The starting design is a nanobody that lies across the strands of a bacterial YecR-like lipoprotein, touching it with both CDR loops and framework.

Target sequence: MRFSRTFLGLFSVLLLAACATPTTMSATGGSKADGIVEMSYEYGEFQQPVIDPEQGMASAIQRCKAWDYKKAEPFDGGVATCIIPGGLGGCARMRQTISYQCIN

Starting nanobody: QVQLQESGGGLVQPGGSLRLSCAASGLFSDSYRASWYRQAPGKERELVATTSSGGTSSQYADSVKGRFTISRDNAKNTVSLQMNSLKPEDTAVYYCNLREADSFDAPGYWGQGTQVTVSS

Computed backbone of the complex, before any changes:
């Protein structure tokens, strides 16, 4: 009797789990003169980042107020940047950056 | 000091295309994030498209996804915006912006703007 080799094919399917990961935004750049705050968060290849938009907005407002503005509003969109190359998809760690306009 | 000059704006019919170009004079560093913004009369300035310093990652406003493409050529110190399938709501002054990524109080550079008008 021949032994079946079918068990080897099943192990590959179980490796594709993504985990929700609570993630805090922090200020990573900006310009007082232009009234721009850049807020970023980072995540690994197998993480699903979960951010609190209220936390990001509150932090951006605080930085705008330190520059004598009154409020902050987010721009639509953002930029994903690979900060550590490698991994299965070519990027082991991503940074997502959202810009906020300081306003009076 | 970096100076930016936009070009390629104009009057175009709906469904038409334009290609905006932004020429940077001075040092054009790989550390700069490049963006296009637009502002219509009576509206707030909005981000249209952004690309990473290496040009390998780009993001677009939902209103322009699939129609606009940002690109950059660091060897020629240029940033471009290909705008296809233009609509009247795309009418605005378009601004090129360079800002050093991951840096506080680094100066951002803005062009003077180029007018895009989409009307039948």
């Amino acid at each position: 009797m021949r032994f079946s080799r079918t068990f080897l094919g099943l192990f590959s399917v179980l490796l594709l789990a993504a985990c929700a990961t609570p993630t805090t935004m922090s200020a990573t750049g900006g310009s007082k003169a232009d009234g721009i705050v850049e807020m970023s968060y980072e995540y690994g290849e197998f993480q699903q980042p979960v951010i609190d938009p209220e936390q990001g907005m509150a932090s951006a407002i605080q930085r705008c107020k330190a520059w004598d503005y009154k409020k902050a509003e987010p721009f639509d969109g953002g930029v994903a940047t690979c900060i550590i190359p490698g991994g299965l998809g070519g990027c082991a760690r991503m940074r997502q950056t959202i810009s906020y306009q300081c306003i009076n | 000091q970096v100076q930016l000059q936009e070009s390629g704006g104009g009057l175009v019919q709906p469904g038409g295309s334009l290609r905006l170009s932004c020429a940077a004079s001075g040092l054009f560093s790989d550390s700069y994030r490049a963006s296009w913004y637009r502002q219509a009369p009576g509206k707030e300035r909005e981000l249209v498209a952004t690309t990473s310093s290496g040009g390998t990652s780009s993001q677009y406003a939902d209103s322009v996804k699939g129609r606009f493409t940002i690109s950059r050529d660091n060897a020629k110190n240029t940033v471009s915006l290909q705008m296809n399938s233009l609509k009247p709501e795309d009418t605005a002054v378009y601004y090129c912006n360079l800002r050093e990524a991951d840096s506080f109080d680094a100066p951002g550079y803005w062009g003077q703007g180029t007018q895009v008008t989409v009307s039948s």

Residues are numbered sequentially along each chain, without an antibody numbering scheme. Every structure and binding effect here is computed, not measured.

The binder's CDR3 runs along the target strand around Gly30 and forms salt bridges with target Glu38 and Arg95. CDR2 sits by target Val79 and Ala80, and the framework covers target Phe75. Each mutant is made from and compared with the working design, the best so far.

## Mutant 1: position 57

Binder Ser57, in CDR2, hydrogen-bonds to the backbone of target Ala80. Does serine 57 to glutamine make a better, worse or equivalent binder?

A worse one, by prediction. The mutant has no reliable modelled placement, so its contacts are unknown. Glutamine may be too long for the bond serine makes.

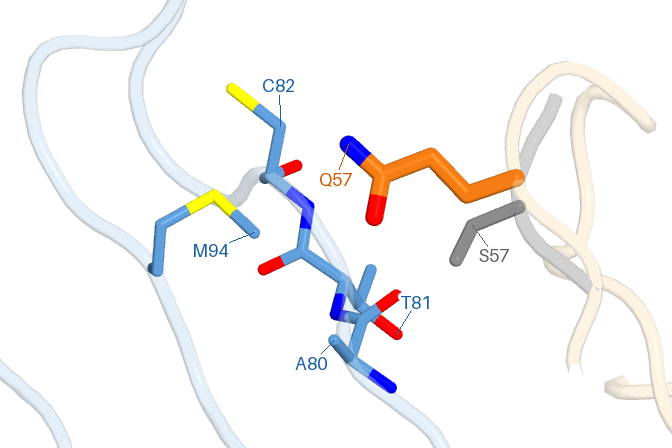
Serine 57 to glutamine near target Ala80 and Thr81, with the old side chain gray, the new one orange and target residues blue. Dashes in these pictures mark polar contacts in a single prediction; the text goes by what most predictions agree on, which may be fewer bonds.

## Mutant 2: position 103

Binder Ser103, in CDR3, pairs backbone to backbone with target Thr28 and Gly30. What does serine 103 to glycine do to affinity?

It reduces predicted affinity, and no dependable pose emerges. Glycine can make the same backbone bonds, but its flexibility may be costly in this version of the loop.

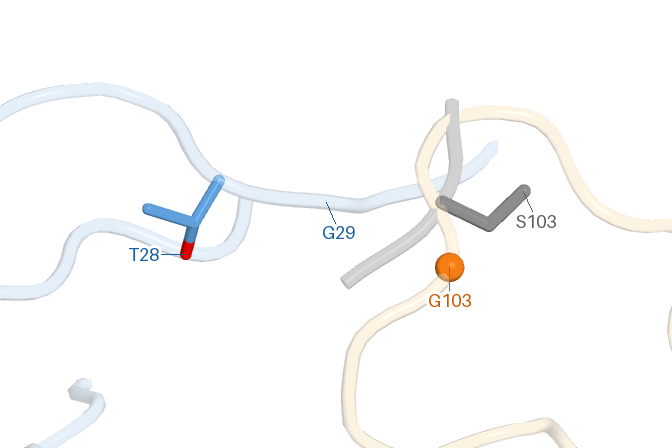
Serine 103 to glycine beside target Thr28 and Gly29.

## Mutant 3: position 104

Binder Phe104, in CDR3, rests on target Ala27, Thr28, Gly29 and Arg63. Would you expect phenylalanine 104 to serine to destabilise the complex?

Yes, it is predicted to, and the binder's placement becomes uncertain. A small polar group probably cannot cover this patch between strand and helix.

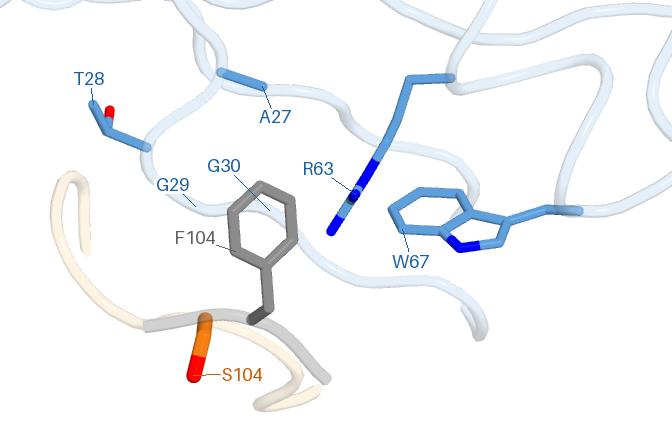
Phenylalanine 104 to serine, with target Ala27 to Gly30, Arg63 and Trp67.

## Mutant 4: position 108

The backbone of binder Gly108, in CDR3, hydrogen-bonds to target Asp34. Can you order glycine 108 to lysine without worrying about losing binding?

Yes, predicted binding improves, and this becomes the working design. Lys108 forms a salt bridge with target Asp34 and a hydrogen bond with Ser31, so complementary charge plausibly helps.

The pose also shifts, which may contribute. Binder Arg33, Leu47 and Gln59 gain contacts with target Thr97, Ile36 and Phe75 respectively, while binder Tyr37, Thr50 and Trp110 lose theirs with target Phe75, Val79 and Asp34.

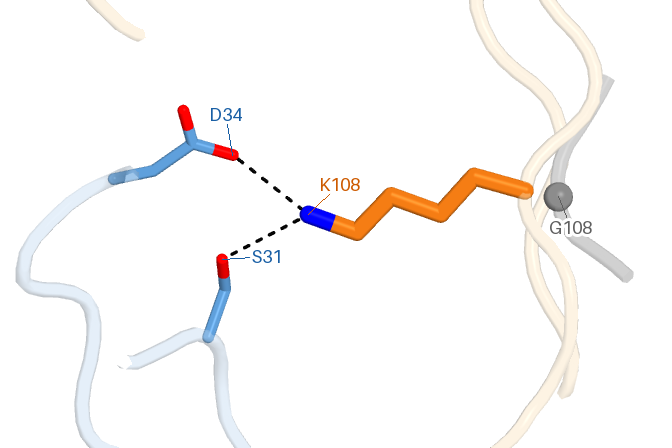
Glycine 108 to lysine near target Ser31 and Asp34, with the old binder laid onto the new pose.

## Mutant 5: position 102

Binder Asp102, in CDR3, lies against target Arg95 in a salt bridge. Will the target be bound less tightly after aspartate 102 to serine?

Yes, far less tightly in the prediction, with no trustworthy pose. Neutral serine cannot supply the salt bridge, which likely explains the loss.

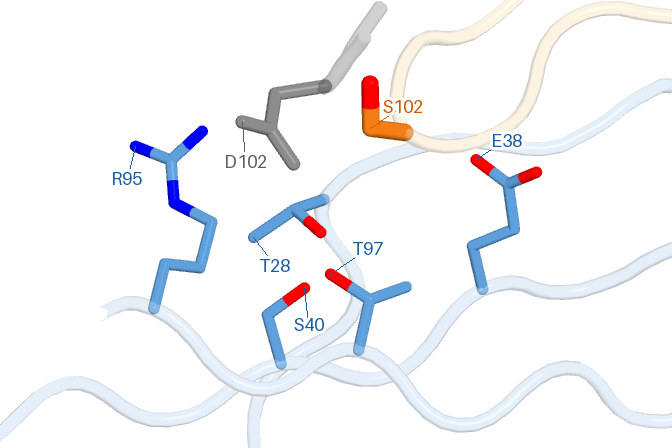
Aspartate 102 to serine among target Thr28, Glu38 and Arg95.

## Mutant 6: position 57

Binder Ser57 now touches target Val79 as well as bonding to Ala80. How would you rate serine 57 to asparagine: better, worse or equivalent?

The predicted binder is far worse, and its placement is unresolved. Even a shorter amide fails to replace serine, suggesting tight space or strict bonding geometry.

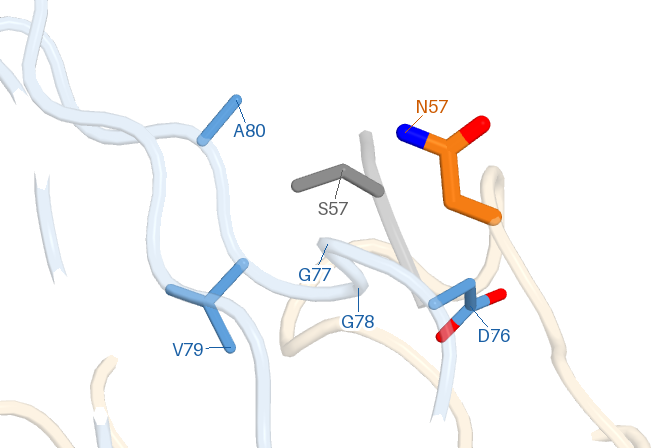
Serine 57 to asparagine beside target Asp76 to Ala80.

## Mutant 7: position 104

Binder Phe104 now covers target Ala27 to Gly30, Arg63 and Trp67. What happens to affinity with phenylalanine 104 to leucine?

Computed affinity falls sharply, leaving no reliable pose. Hydrophobicity alone seems insufficient: a glycine-rich strand offers a flat surface that probably suits a ring better than a branched chain.

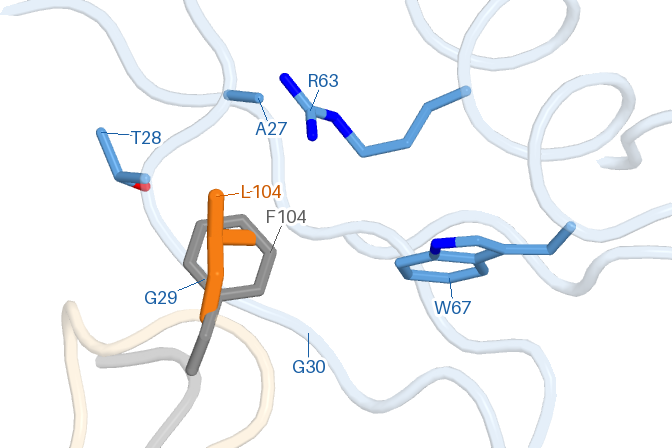
Phenylalanine 104 to leucine, with target Ala27 to Gly30, Arg63 and Trp67.

## Mutant 8: position 104

Binder Phe104 still occupies that patch. Should phenylalanine 104 to tryptophan destabilise the complex?

No, the complex is predicted to be more stable, and Trp104 joins Lys108 in the working design. It touches the same target residues, and its broader ring may cover them more fully. The gain comes although binder Ser103 loses its bond to target Thr28 and binder Lys108 lets go of target Ser31 and Asp34.

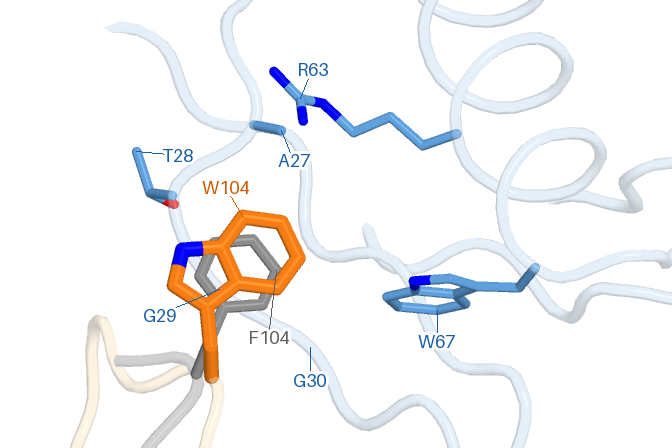
Phenylalanine 104 to tryptophan, with target Ala27 to Gly30, Arg63 and Trp67.

## Mutant 9: position 57

Binder Ser57 keeps its contacts with target Val79 and Ala80. Is serine 57 to histidine safe to order?

No, predicted binding drops steeply, and the mutant cannot be placed with confidence. Like the amides, the ring may be too bulky so near the target's backbone.

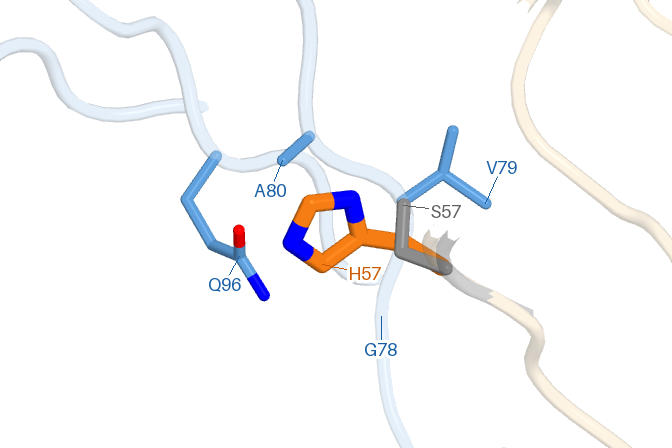
Serine 57 to histidine near target Gly78, Val79 and Ala80, with the mutant laid onto the earlier pose.

## Mutant 10: positions 52, 103 and 105

Binder Ser52, in CDR2, grazes target Val79 and Ala80. In CDR3, Ser103 bonds to the backbone of target Gly30, which binder Asp105 now only brushes. Is the target held less tightly after serine 52 to asparagine, serine 103 to glycine and aspartate 105 to glutamate?

No, more tightly by prediction, and all three swaps enter the working design. Asn52 bonds to the backbone of target Ala80, and Gly103 keeps the Gly30 bond. Glu105 pairs backbones with target Gly30, lies against Ser31, and hydrogen-bonds to Ser31 and the Lys32 backbone.

Binder Lys108 regains its salt bridge, while binder Arg99 loses a bond to target Gly30 and binder Asp102 nears the like-charged target Glu38. Longer reach at 52 and 105 may help, but no single swap can be credited. Gly103 was unfavorable alone, so its cost may be outweighed or depend on its neighbours.

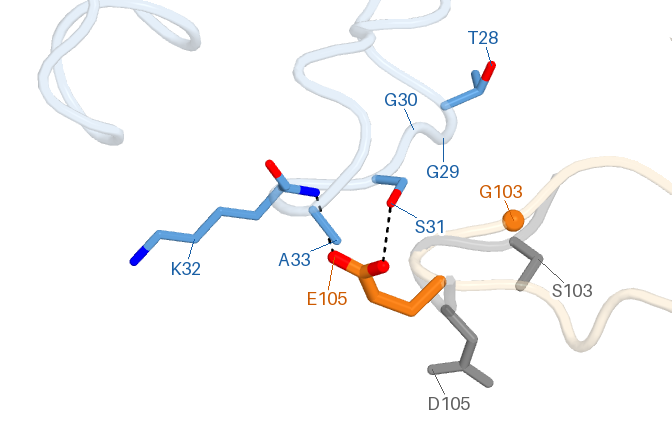
Serine 103 to glycine and aspartate 105 to glutamate along target Thr28 to Ala33.

## Mutant 11: position 104

Binder Trp104 spans target Ala27 to Gly30, Arg63 and Trp67. Is the binder better, worse or equivalent with tryptophan 104 to aspartate?

Far worse, as computed, with no credible pose. Any attraction to target Arg63 apparently cannot make up for the missing aromatic surface.

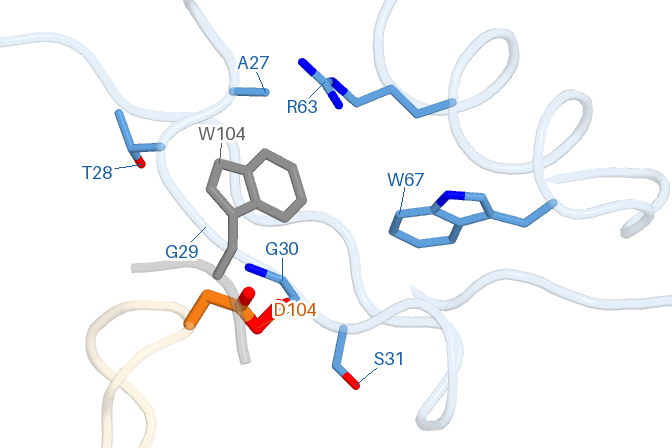
Tryptophan 104 to aspartate, with target Ala27 to Ser31, Arg63 and Trp67.

## Mutant 12: position 105

Binder Glu105 hydrogen-bonds with target Gly30, Ser31 and Lys32. How does glutamate 105 to glutamine affect affinity?

It greatly reduces predicted affinity and leaves the pose uncertain. The side chains are similar in size, so charge probably matters. A carboxylate is well suited to backbone NH groups at the start of a helix, where target Lys32 sits.

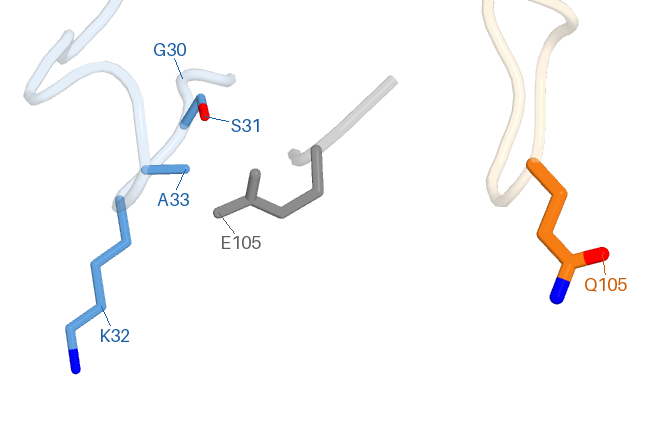
Glutamate 105 to glutamine near target Gly30 to Ala33, with the mutant laid onto the earlier pose.

## Mutant 13: positions 33, 52 and 102

Binder Arg33, in CDR1, leans on target Val79, while binder Asn52 bonds to target Ala80 and binder Asp102 pairs with target Arg95 near Glu38. Would arginine 33 to threonine, asparagine 52 to glutamine and aspartate 102 to alanine destabilise the complex?

Yes, severely, according to the prediction. Thr33 makes no lasting contact, Gln52 trades the Ala80 bond for contact with Val79, and Ala102 only skims target Thr28 and Glu38. Binder Tyr37, Thr50 and Gln59 also lose contacts. The missing salt bridge echoes the serine swap at 102, though the effects cannot be separated.

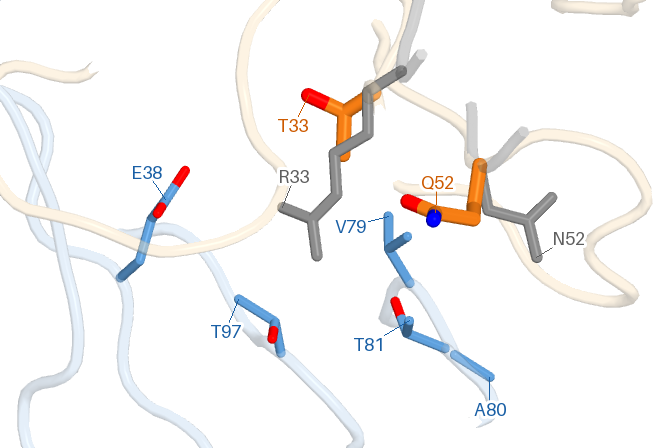
Asparagine 52 to glutamine and arginine 33 to threonine, with target Glu38, Val79 and Ala80.

## Mutant 14: positions 33, 57 and 58

Binder Arg33 touches target Val79, and binder Ser57 and Ser58 bond to the target backbone at Ala80 and Gly78 respectively. Can you order arginine 33 to glutamine, serine 57 to arginine and serine 58 to glycine without risking binding?

No, binding is expected to drop heavily. Gln33 scarcely reaches target Ser99, Arg57 and Gly58 have no stable contacts, and binder Thr50 and Asn52 release target Val79 and Ala80. Much of CDR2 appears to lift away, which fits the other bulky swaps at 57 without proving that position responsible.

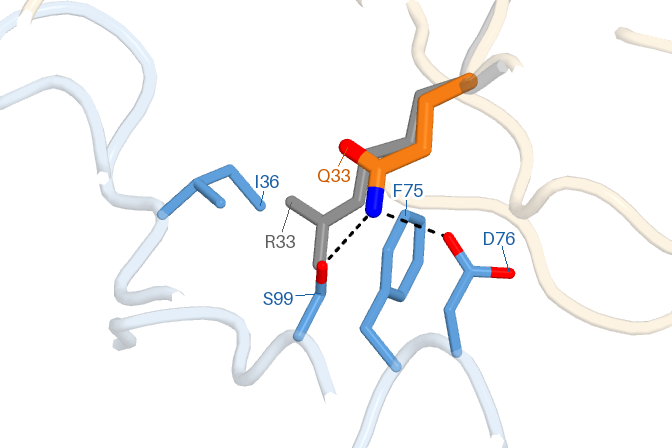
Arginine 33 to glutamine, with target Ile36, Phe75 and Ser99 and the old binder laid onto the new pose.

## Mutant 15: position 99

Binder Arg99, in CDR3, forms a salt bridge with target Glu38. Will arginine 99 to lysine loosen the hold on the target?

No, modelled binding is about equally tight. Lysine keeps the salt bridge, suggesting that either positive side chain serves. The working design retains arginine.

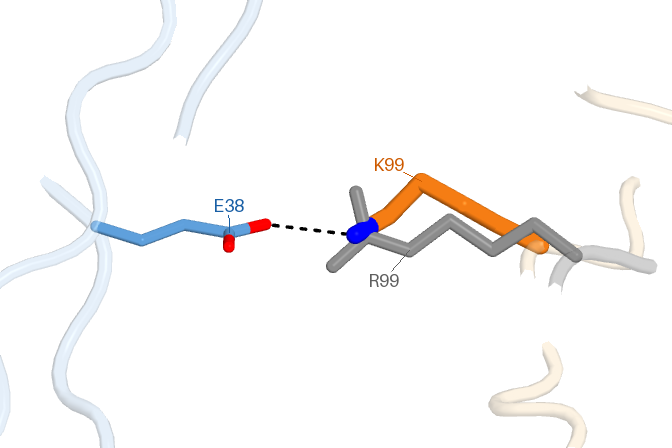
Arginine 99 to lysine beside target Glu38.

## Mutant 16: position 54

Binder Gly54, in CDR2, has no consistent contact with the target. What is your verdict on glycine 54 to aspartate: better, worse or equivalent?

About equivalent in predicted binding, and the swap is not kept. Asp54 also stays clear of the target, which probably explains the indifference, although binder Gln59 loses touch with target Val79.

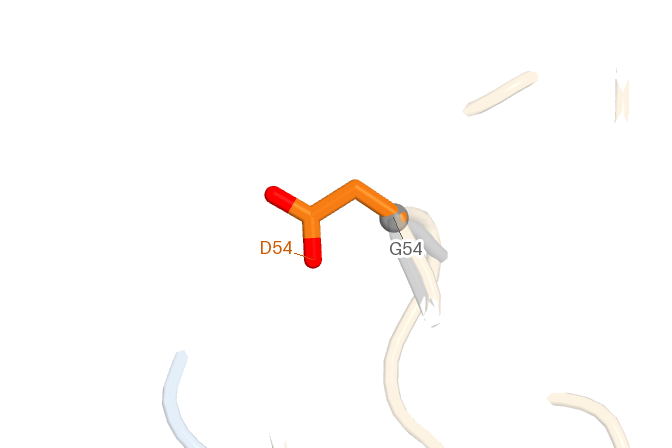
Glycine 54 to aspartate, with no target residue close enough to draw.

## Mutant 17: positions 58, 59 and 99

Binder Gln59, in CDR2, lies against target Phe75 and Gly77 to Val79 and hydrogen-bonds to target Ser99. Binder Ser58 and Arg99 hold target Gly78 and Glu38 respectively. Do you expect serine 58 to lysine, glutamine 59 to asparagine and arginine 99 to tyrosine to destabilise the complex?

Yes, computed stability is far lower, with no dependable pose. Tyrosine removes a charge pair and asparagine may fall short of glutamine's partners, but any of the swaps could be responsible.

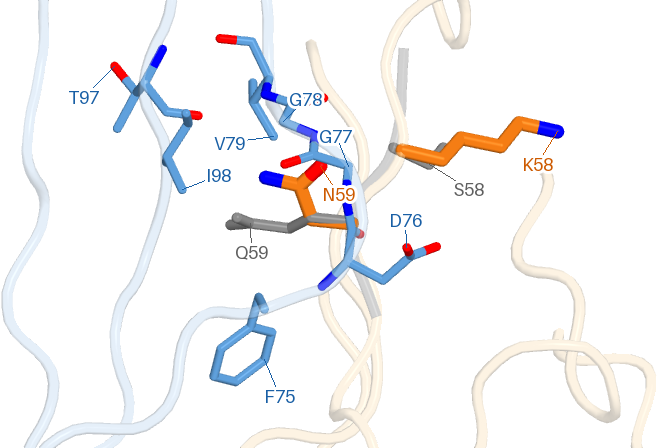
Glutamine 59 to asparagine and serine 58 to lysine near target Phe75 to Val79, with the mutant laid onto the earlier pose.

## Mutant 18: positions 59, 103 and 104

Binder Gln59 meets the target's Phe75 loop and Ser99, binder Gly103 bonds to target Gly30, and binder Trp104 covers the patch between strand and helix. What do glutamine 59 to asparagine, glycine 103 to leucine and tryptophan 104 to asparagine do to affinity?

They cut predicted affinity sharply, and the placement is unresolved. Losing the ring at 104 could be enough, judging by the single swaps there, so this says little about the other positions.

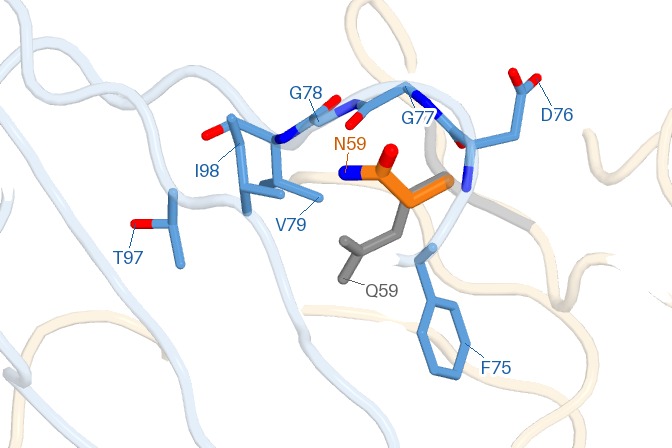
Glutamine 59 to asparagine near target Phe75 to Val79, with the mutant laid onto the earlier pose.

## The final design

Mutant 10 is the best overall, with a confidently modelled interface and far better predicted binding than the start. It carries Asn52, Gly103, Trp104, Glu105 and Lys108.

Final nanobody: QVQLQESGGGLVQPGGSLRLSCAASGLFSDSYRASWYRQAPGKERELVATTNSGGTSSQYADSVKGRFTISRDNAKNTVSLQMNSLKPEDTAVYYCNLREADGWEAPKYWGQGTQVTVSS

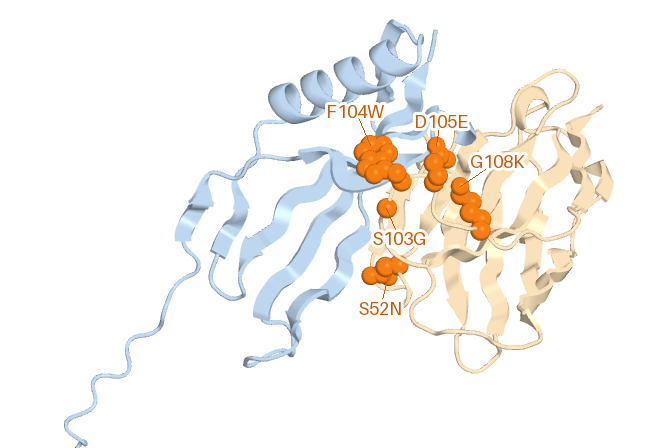
The whole final complex, with the target pale blue, the binder pale orange and side chains that differ from the start as orange spheres.

## What this target wants

The predictions favor a large aromatic at binder position 104, with tryptophan ahead of phenylalanine, against target Ala27 to Gly30, Arg63 and Trp67. Around it they favor charged CDR3 residues: aspartate at 102 for target Arg95, glutamate at 105 for target Ser31 and Lys32, lysine at 108 for target Asp34, and arginine or lysine at 99 for target Glu38.

In CDR2 they favor a small serine at 57, bonded to the backbone of target Ala80. Binder Asn52, Ser58 and Gln59 also engage the target between Phe75 and Ala80, though they are varied only in combination. Binder position 54 tolerates aspartate, and the evidence on Gly103 is mixed.

The swaps to avoid, by these predictions, are larger side chains at 57, non-aromatic ones at 104, and neutral ones at 102 or 105.